Student: The target is a bacterial Pleckstrin homology domain-containing protein from Bacillales. Its site is mostly beta strand and mixes lysines and arginines with acids, tyrosines and valines, so a nanobody has to accommodate charge, hydrogen bonding and nonpolar surface together.

The target sequence is: MNWIAVQPYYKINRVVDGIEQRTEEQRRKMYLYEDRIVTKYRVFPLGQVFDLSYRTIGGEGGFLYLHTQQGVYSYTVKEDPRTFIEAFKQL

The starting nanobody is: QVQLVESGGGLVQPGGSLRLSCAASGFTNVFDDFDAVGWFRQAPGQGLEAVAAINGNIGITYYADSVKGRFTISRDNSKNTLYLQMNSLRAEDTAVYYCAAAMEFGWGFGEGYDYWGQGTLVTVSS

Structure prediction before any mutation:
């Protein structure tokens, strides 16, 4: 089954190396299918997903929220998620 | 597969201290991928209680009111290990303590943790 839409999201790690502290980022992808949303570590059946929303924070970045039966999952995004959200809402 | 193994439980007198450890395995540096890690406990005949947790994305620590000032959660990513330092132990701290972790942590219903250890018993008694 092919995905309908894809949204990059990021895992942020704070790394301490001696007296220095730096931020490392892992780029990950979230996929929308006809029946589910798939992240690196989770599968959300669409019957359990109530809504998607996002909040931008200064500049281009922000948070994408998945509102599910198990709770609200927050994903750090850099690319505008509106296309992904619109694809979800058309299903 | 990700596995969590607790250690460091045992019998201790009131006022004493214990340090619990939780070793994570599965793949190299698996601890770096956890979004949240934490300690839970279950006393005999009671439900599961959250004790302390770290959200790795934002560096926030949480402590239950009953343990604030006495317990300290910490982690060492180079050793894939989570710790709980328990000081000034009381009889009501007697419980099985569980380590838990999530790769992508959610708020709201449920605990949001995907991986759980088998538990280590802490008994605080004279």
């Amino acid at each position: 089954m092919n995905w309908i839409a894809v949204q990059p999201y990021y895992k942020i790690n704070r790394v301490v190396d001696g007296i220095e502290q730096r931020t490392e980022e892992q780029r990950r992808k979230m996929y929308l299918y006809e029946d589910r949303i798939v992240t690196k570590y989770r599968v959300f059946p669409l019957g359990q997903v109530f809504d998607l929303s996002y909040r931008t924070i200064g500049g281009e970045g922000g948070f994408l929220y998945l509102h599910t039966q198990q709770g609200v999952y927050s994903y750090t995004v850099k690319e505008d998620p509106r296309t992904f959200i619109e694809a979800f809402k058309q299903l | 597969q990700v596995q969590l193994v607790e250690s460091g439980g045992g019998l201790v007198q009131p006022g004493g201290s214990l340090r619990l450890s939780c070793a994570a395995s599965g793949f190299t540096n698996v601890f770096d991928d956890f979004d949240a890690v934490g300690w839970f406990r279950q006393a005999p005949g009671q439900g599961l209680e959250a004790v302390a947790a770290i959200n790795g994305n934002i560096g926030i620590t949480y402590y239950a009111d009953s343990v604030k000032g006495r317990f300290t959660i910490s982690r060492d990513n180079s050793k894939n290990t989570l710790y709980l330092q328990m000081n000034s132990l009381r009889a009501e701290d007697t419980a099985v303590y569980y380590c838990a972790a999530a790769m992508e942590f959610g708020w709201g219903f449920g605990e949001g943790y995907d991986y759980w250890g088998q538990g280590t018993l802490v008994t605080v008694s004279s």

Tutor: All the structures and outcomes we discuss are computed predictions, and none is a measurement. Numbering runs sequentially along each chain, with no antibody scheme. Each variant is made from, and compared with, the best design so far, the incumbent.

Student: What does D to G at position 33, in the binder's CDR1, do?

Tutor: It ranks lower, so D33 stays. Neither this variant nor the start settles reliably on the target, which leaves no contacts to explain the difference.

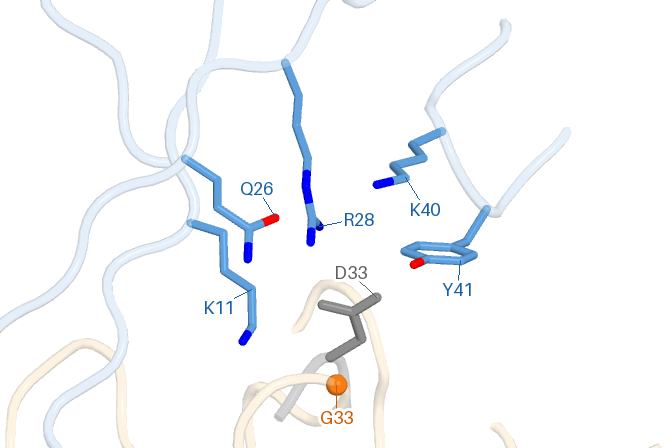
D to G at position 33, with the old side chain gray, the new residue orange, and target K11, Q26, R28, K40 and Y41 blue. Dashes in these pictures mark polar contacts in a single prediction; the description keeps to bonds found in a majority of the models.

Student: And next door, D to N at position 32?

Tutor: This ranks higher and becomes the incumbent. The binder now has a defined placement, with the backbone of N32 hydrogen bonding to target N13. Asparagine is about the size of aspartate, so the benefit may come from shedding the charge while keeping the shape.

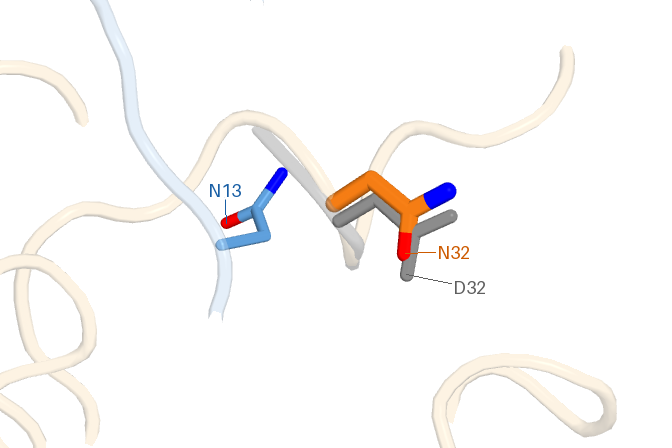
D to N at position 32, beside target N13.

Student: In CDR3, what about G to F at position 106?

Tutor: It ranks far lower. The glycine only grazes target V72 and Y73, and with phenylalanine the binder's placement becomes uncertain. There may be no room for a ring, or the loop may need a backbone shape that glycine adopts easily.

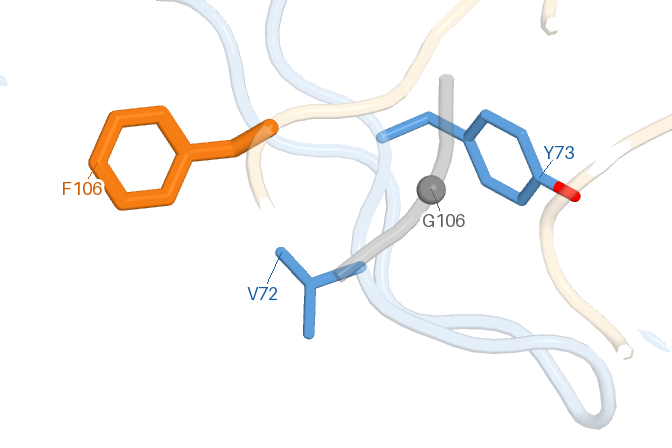
G to F at position 106, overlaid on the earlier design's pose, with target V72 and Y73.

Student: How does G to I at position 106 fare?

Tutor: Far lower too. Glycine's light contact with target V72 and Y73 again gives way to an unresolved complex. Isoleucine branches close to the backbone, so both crowding and restriction of the loop remain plausible.

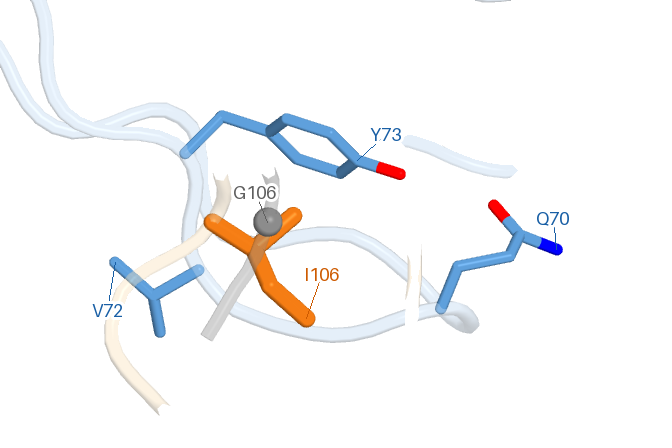
G to I at position 106, near target Q70, V72 and Y73.

Student: What about three CDR3 changes together: M to F at position 103, F to G at position 109, and E to S at position 111?

Tutor: The variant ranks higher, and all three carry forward. Binder F103 rests against target Y41, as the methionine did. G109 just brushes target Q70 and G71, where the phenylalanine was packed, and position 111 has no lasting contact either way. Binder F34 also loses its backbone hydrogen bond to target K11. The contacts don't explain the gain, and no single change can take the credit.

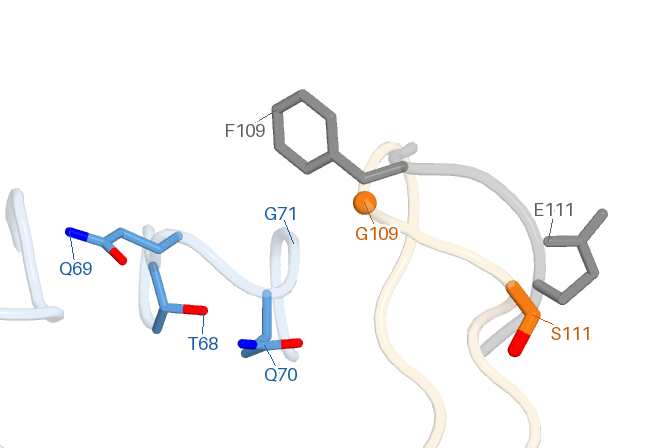
F to G at position 109 and E to S at position 111, with target T68, Q69, Q70 and G71.

Student: On that incumbent, what does G to L at position 106 do?

Tutor: It ranks far lower. Leucine packs against target G71, V72 and Y73, a patch that glycine hardly reaches, and binder I58 gains contact with target F63. But binder D33 loses its hydrogen bond to target Q26 and its salt bridge to K40, while binder E104 loses its backbone bond to target R42. The extra bulk seems to shift the binder, gaining packing at the expense of polar contacts.

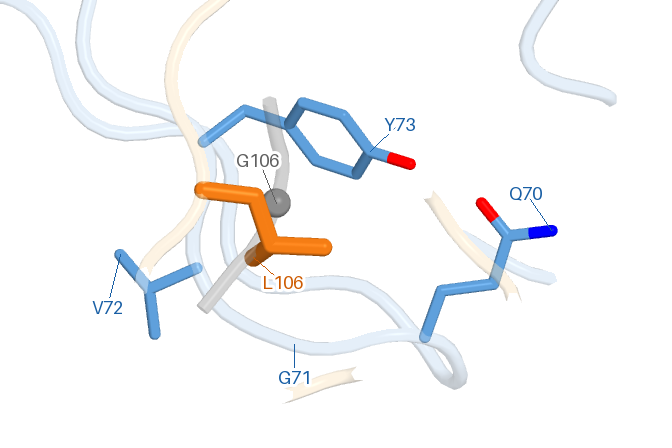
G to L at position 106, with target Q70, G71, V72 and Y73.

Student: Suppose we combine F to A at position 103, E to L at position 104, and G to L at position 109?

Tutor: That combination falls far down the ranking. In the incumbent, F103 lies against target Y41, and E104 hydrogen bonds to target Y9, T39 and Y75 while packing among Y41, R42 and Y75. The variant has no dependable pose. Alanine removes the ring, and leucine's side chain cannot accept hydrogen bonds from hydroxyls. Either loss could matter, but the three changes aren't separated.

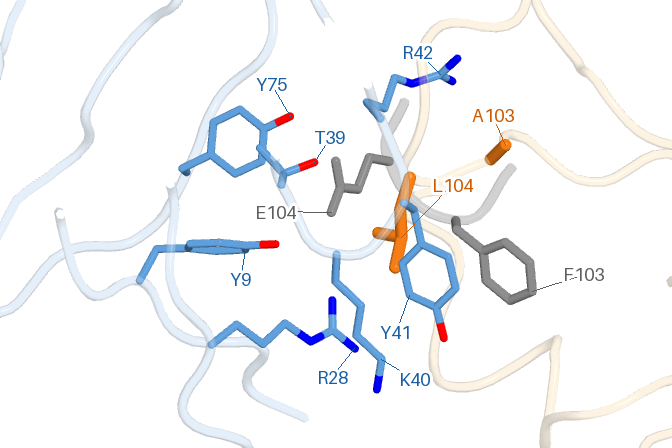
E to L at position 104 and F to A at position 103, overlaid on the earlier design's pose, with target Y9, T39, Y41, R42 and Y75.

Student: Back in CDR1, what about D to R at position 33?

Tutor: Arginine ranks far lower. The incumbent's D33 forms salt bridges with target R28 and K40, hydrogen bonds to Q26 and Y41, and sits against Y41. Reversing its charge would put a long cation beside two positive residues, which probably explains why no clear binding position is predicted.

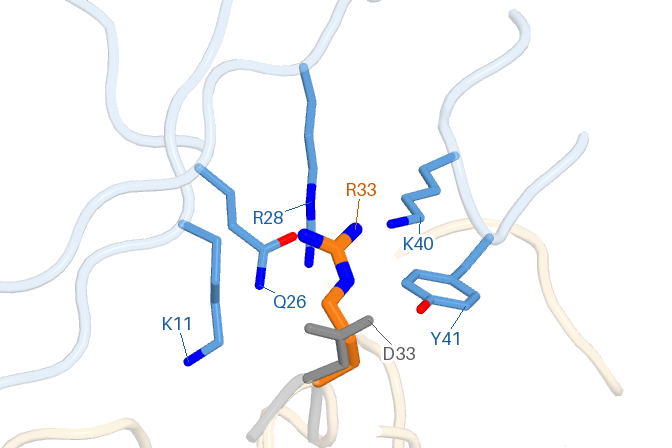
D to R at position 33, overlaid on the earlier design's pose, with target K11, Q26, R28, K40 and Y41.

Student: And F to V at position 103 by itself?

Tutor: This variant ranks far lower. The contact with target Y41 gives way to an uncertain placement. Valine is hydrophobic but short and branched, which suggests that the side chain also needs enough reach to cover the tyrosine.

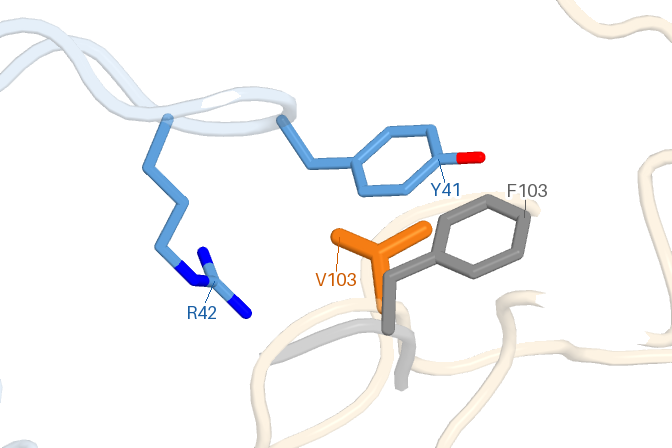
F to V at position 103, beside target Y41 and R42.

Student: What happens with N to S at position 32?

Tutor: It ranks about level, so the incumbent keeps N32. In this background the asparagine only skims target K11 and N13. Serine does likewise and brushes target Q26, while binder F34 regains its backbone bond to target K11. Either small, neutral, polar residue appears acceptable.

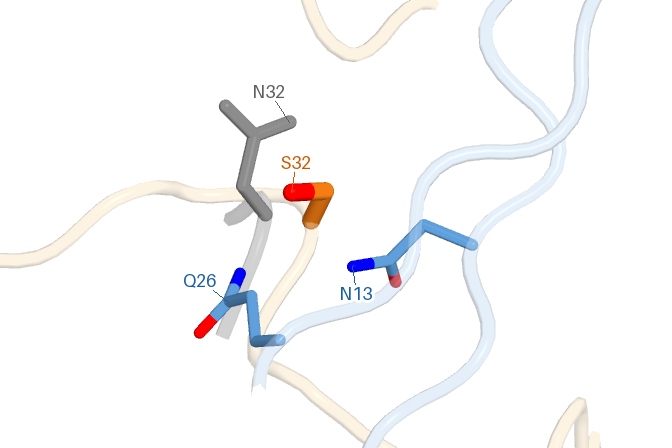
N to S at position 32, with target N13 and Q26.

Student: How about F to E at position 103?

Tutor: Glutamate ranks far lower. Where the phenyl ring lay on target Y41, there is no longer a trustworthy interface. A carboxylate is costly to take out of water, and a tyrosine ring probably offers little in return.

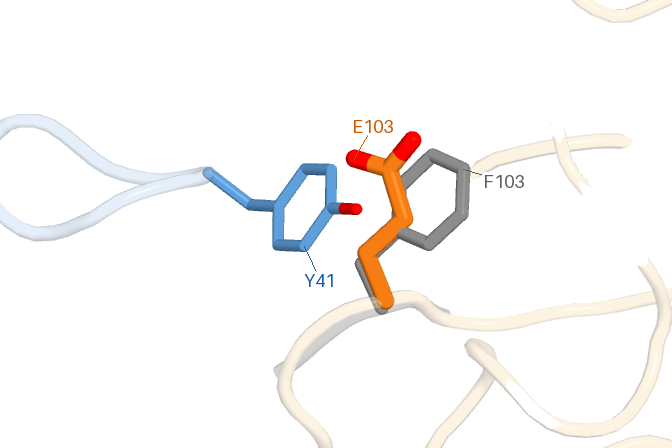
F to E at position 103, beside target Y41.

Student: What does D to Y at position 35, in CDR1, do?

Tutor: The design ranks far lower. Binder D35 makes a salt bridge with target K11, and with tyrosine the complex is poorly defined. The lost charge pairing is a likely cause, though the added bulk could contribute.

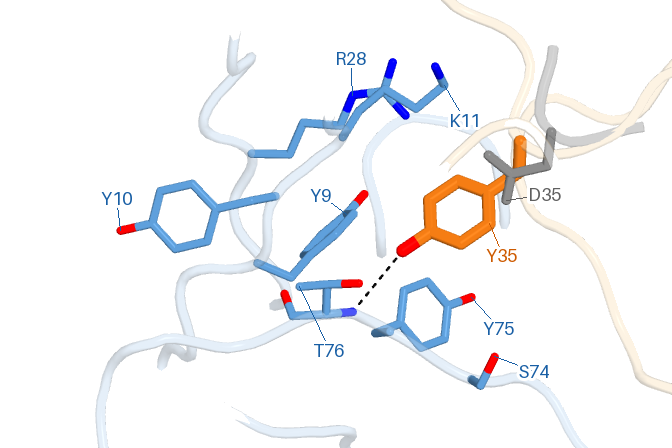
D to Y at position 35, with target residues including Y9, K11, R28 and Y75.

Student: And F to D at position 103?

Tutor: It lands far lower than the incumbent. The packing against target Y41 is replaced by no reliable arrangement at all. Aspartate is short like valine and charged like glutamate, so it may share both drawbacks.

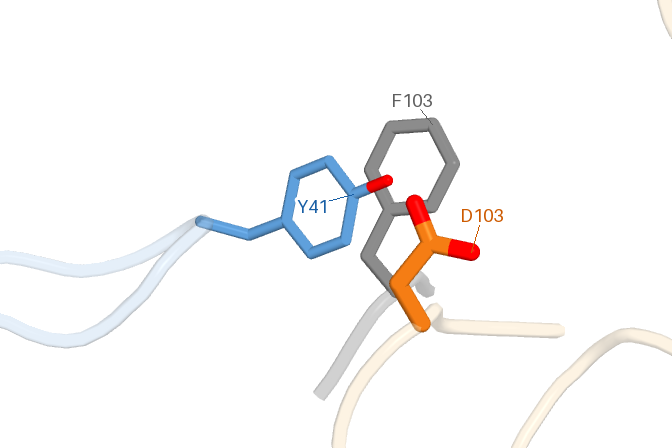
F to D at position 103, next to target Y41.

Student: In CDR2, what about G to M at position 56?

Tutor: This one ranks higher and takes over as incumbent. The glycine has no persistent target contact, whereas the backbone of M56 hydrogen bonds to that of target R14. Binder N57 gains a hydrogen bond to target K11 and packing against I12, and binder F34 recovers its backbone bond to K11. Since M56 bonds through its main chain, the benefit may come from steadying a flexible loop against the target strand.

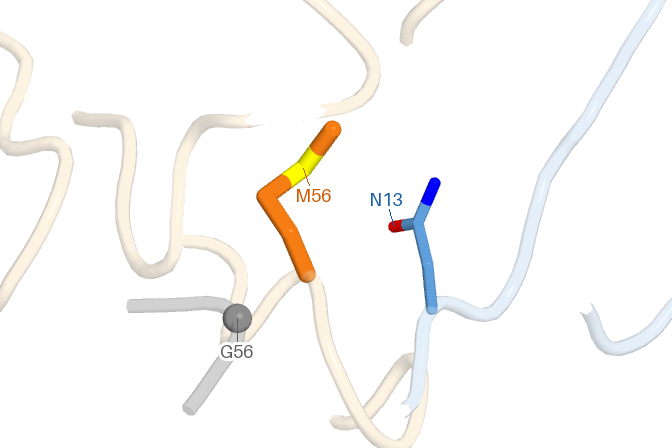
G to M at position 56, near target N13.

Student: With that in place, how does N to Q at position 32 fare?

Tutor: It ranks far lower. In this incumbent the N32 backbone bonds to target N13, but Q32 makes only glancing contact with target K11 and N13. Binder M56 and framework R75 both lose their bonds to the backbone of target R14, and binder N57 comes away from target I12. One extra methylene seems enough to disturb the fit along this strand.

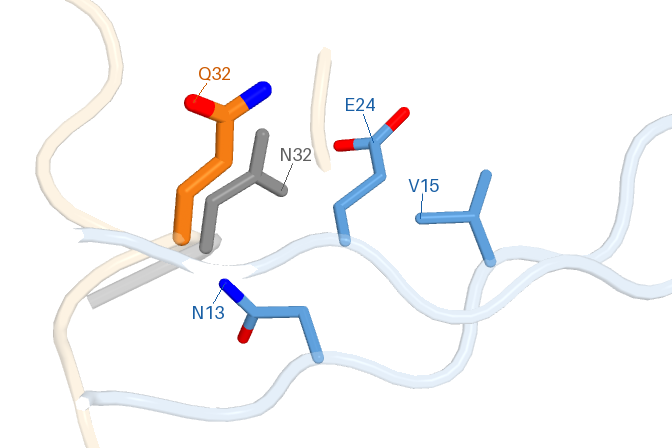
N to Q at position 32, with target N13, V15 and E24.

Student: What about D to Q at position 33, F to M at position 103, and W to N at position 107 together?

Tutor: Together they rank far lower. Q33 is left with a hydrogen bond to target R28 in place of aspartate's salt bridges and its contacts with target Q26 and Y41. M103 still lies against target Y41, and N107 in CDR3 keeps tryptophan's main-chain bond to target V72. Binder M56 and N57 lose their backbone pairing with target R14, and N57 loses contact with target I12. The missing charge is a reasonable suspect, but this variant doesn't isolate it.

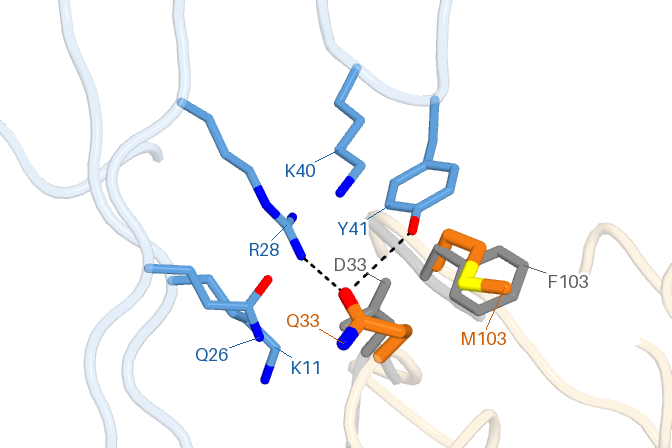
D to Q at position 33 and F to M at position 103, with target K11, Q26, R28, K40 and Y41.

Student: Which design ranks highest overall?

Tutor: The one carrying D to N at position 32, G to M at position 56, M to F at position 103, F to G at position 109, and E to S at position 111. It ranks far higher than the start, and its interface is predicted with confidence.

Its sequence is: QVQLVESGGGLVQPGGSLRLSCAASGFTNVFNDFDAVGWFRQAPGQGLEAVAAINMNIGITYYADSVKGRFTISRDNSKNTLYLQMNSLRAEDTAVYYCAAAFEFGWGGGSGYDYWGQGTLVTVSS

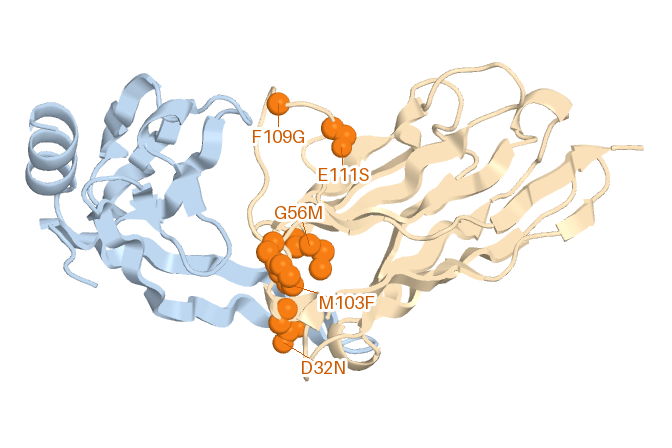
The whole final complex, with the target pale blue, the binder pale orange, and side chains that differ from the start as orange spheres.

Student: So what does this target want from a binder?

Tutor: The predictions favor acids facing its basic and hydroxyl groups. Binder D33 pairs with target R28 and K40, binder D35 with target K11, and binder E104 with target Y9, T39 and Y75. Binder D114, never varied here, adds a salt bridge to target R42.

They also favor backbone hydrogen bonds along the target stretch from K11 to G18, supplied by binder N32, F34, M56 and N57 and framework residues 75 to 78. Methionine is preferred to glycine at 56, and position 32 suits a small neutral residue, asparagine or serine. In CDR3, position 103 wants a large nonpolar side chain against target Y41, with phenylalanine in the top design, and glycine is favored at 106, beside the backbone bond from W107 to target V72.

On these predictions, avoid removing or reversing the charge at 33, putting tyrosine at 35, using aspartate or glutamine at 32, placing short or acidic residues at 103, and adding bulk at 106, even when it brings more packing.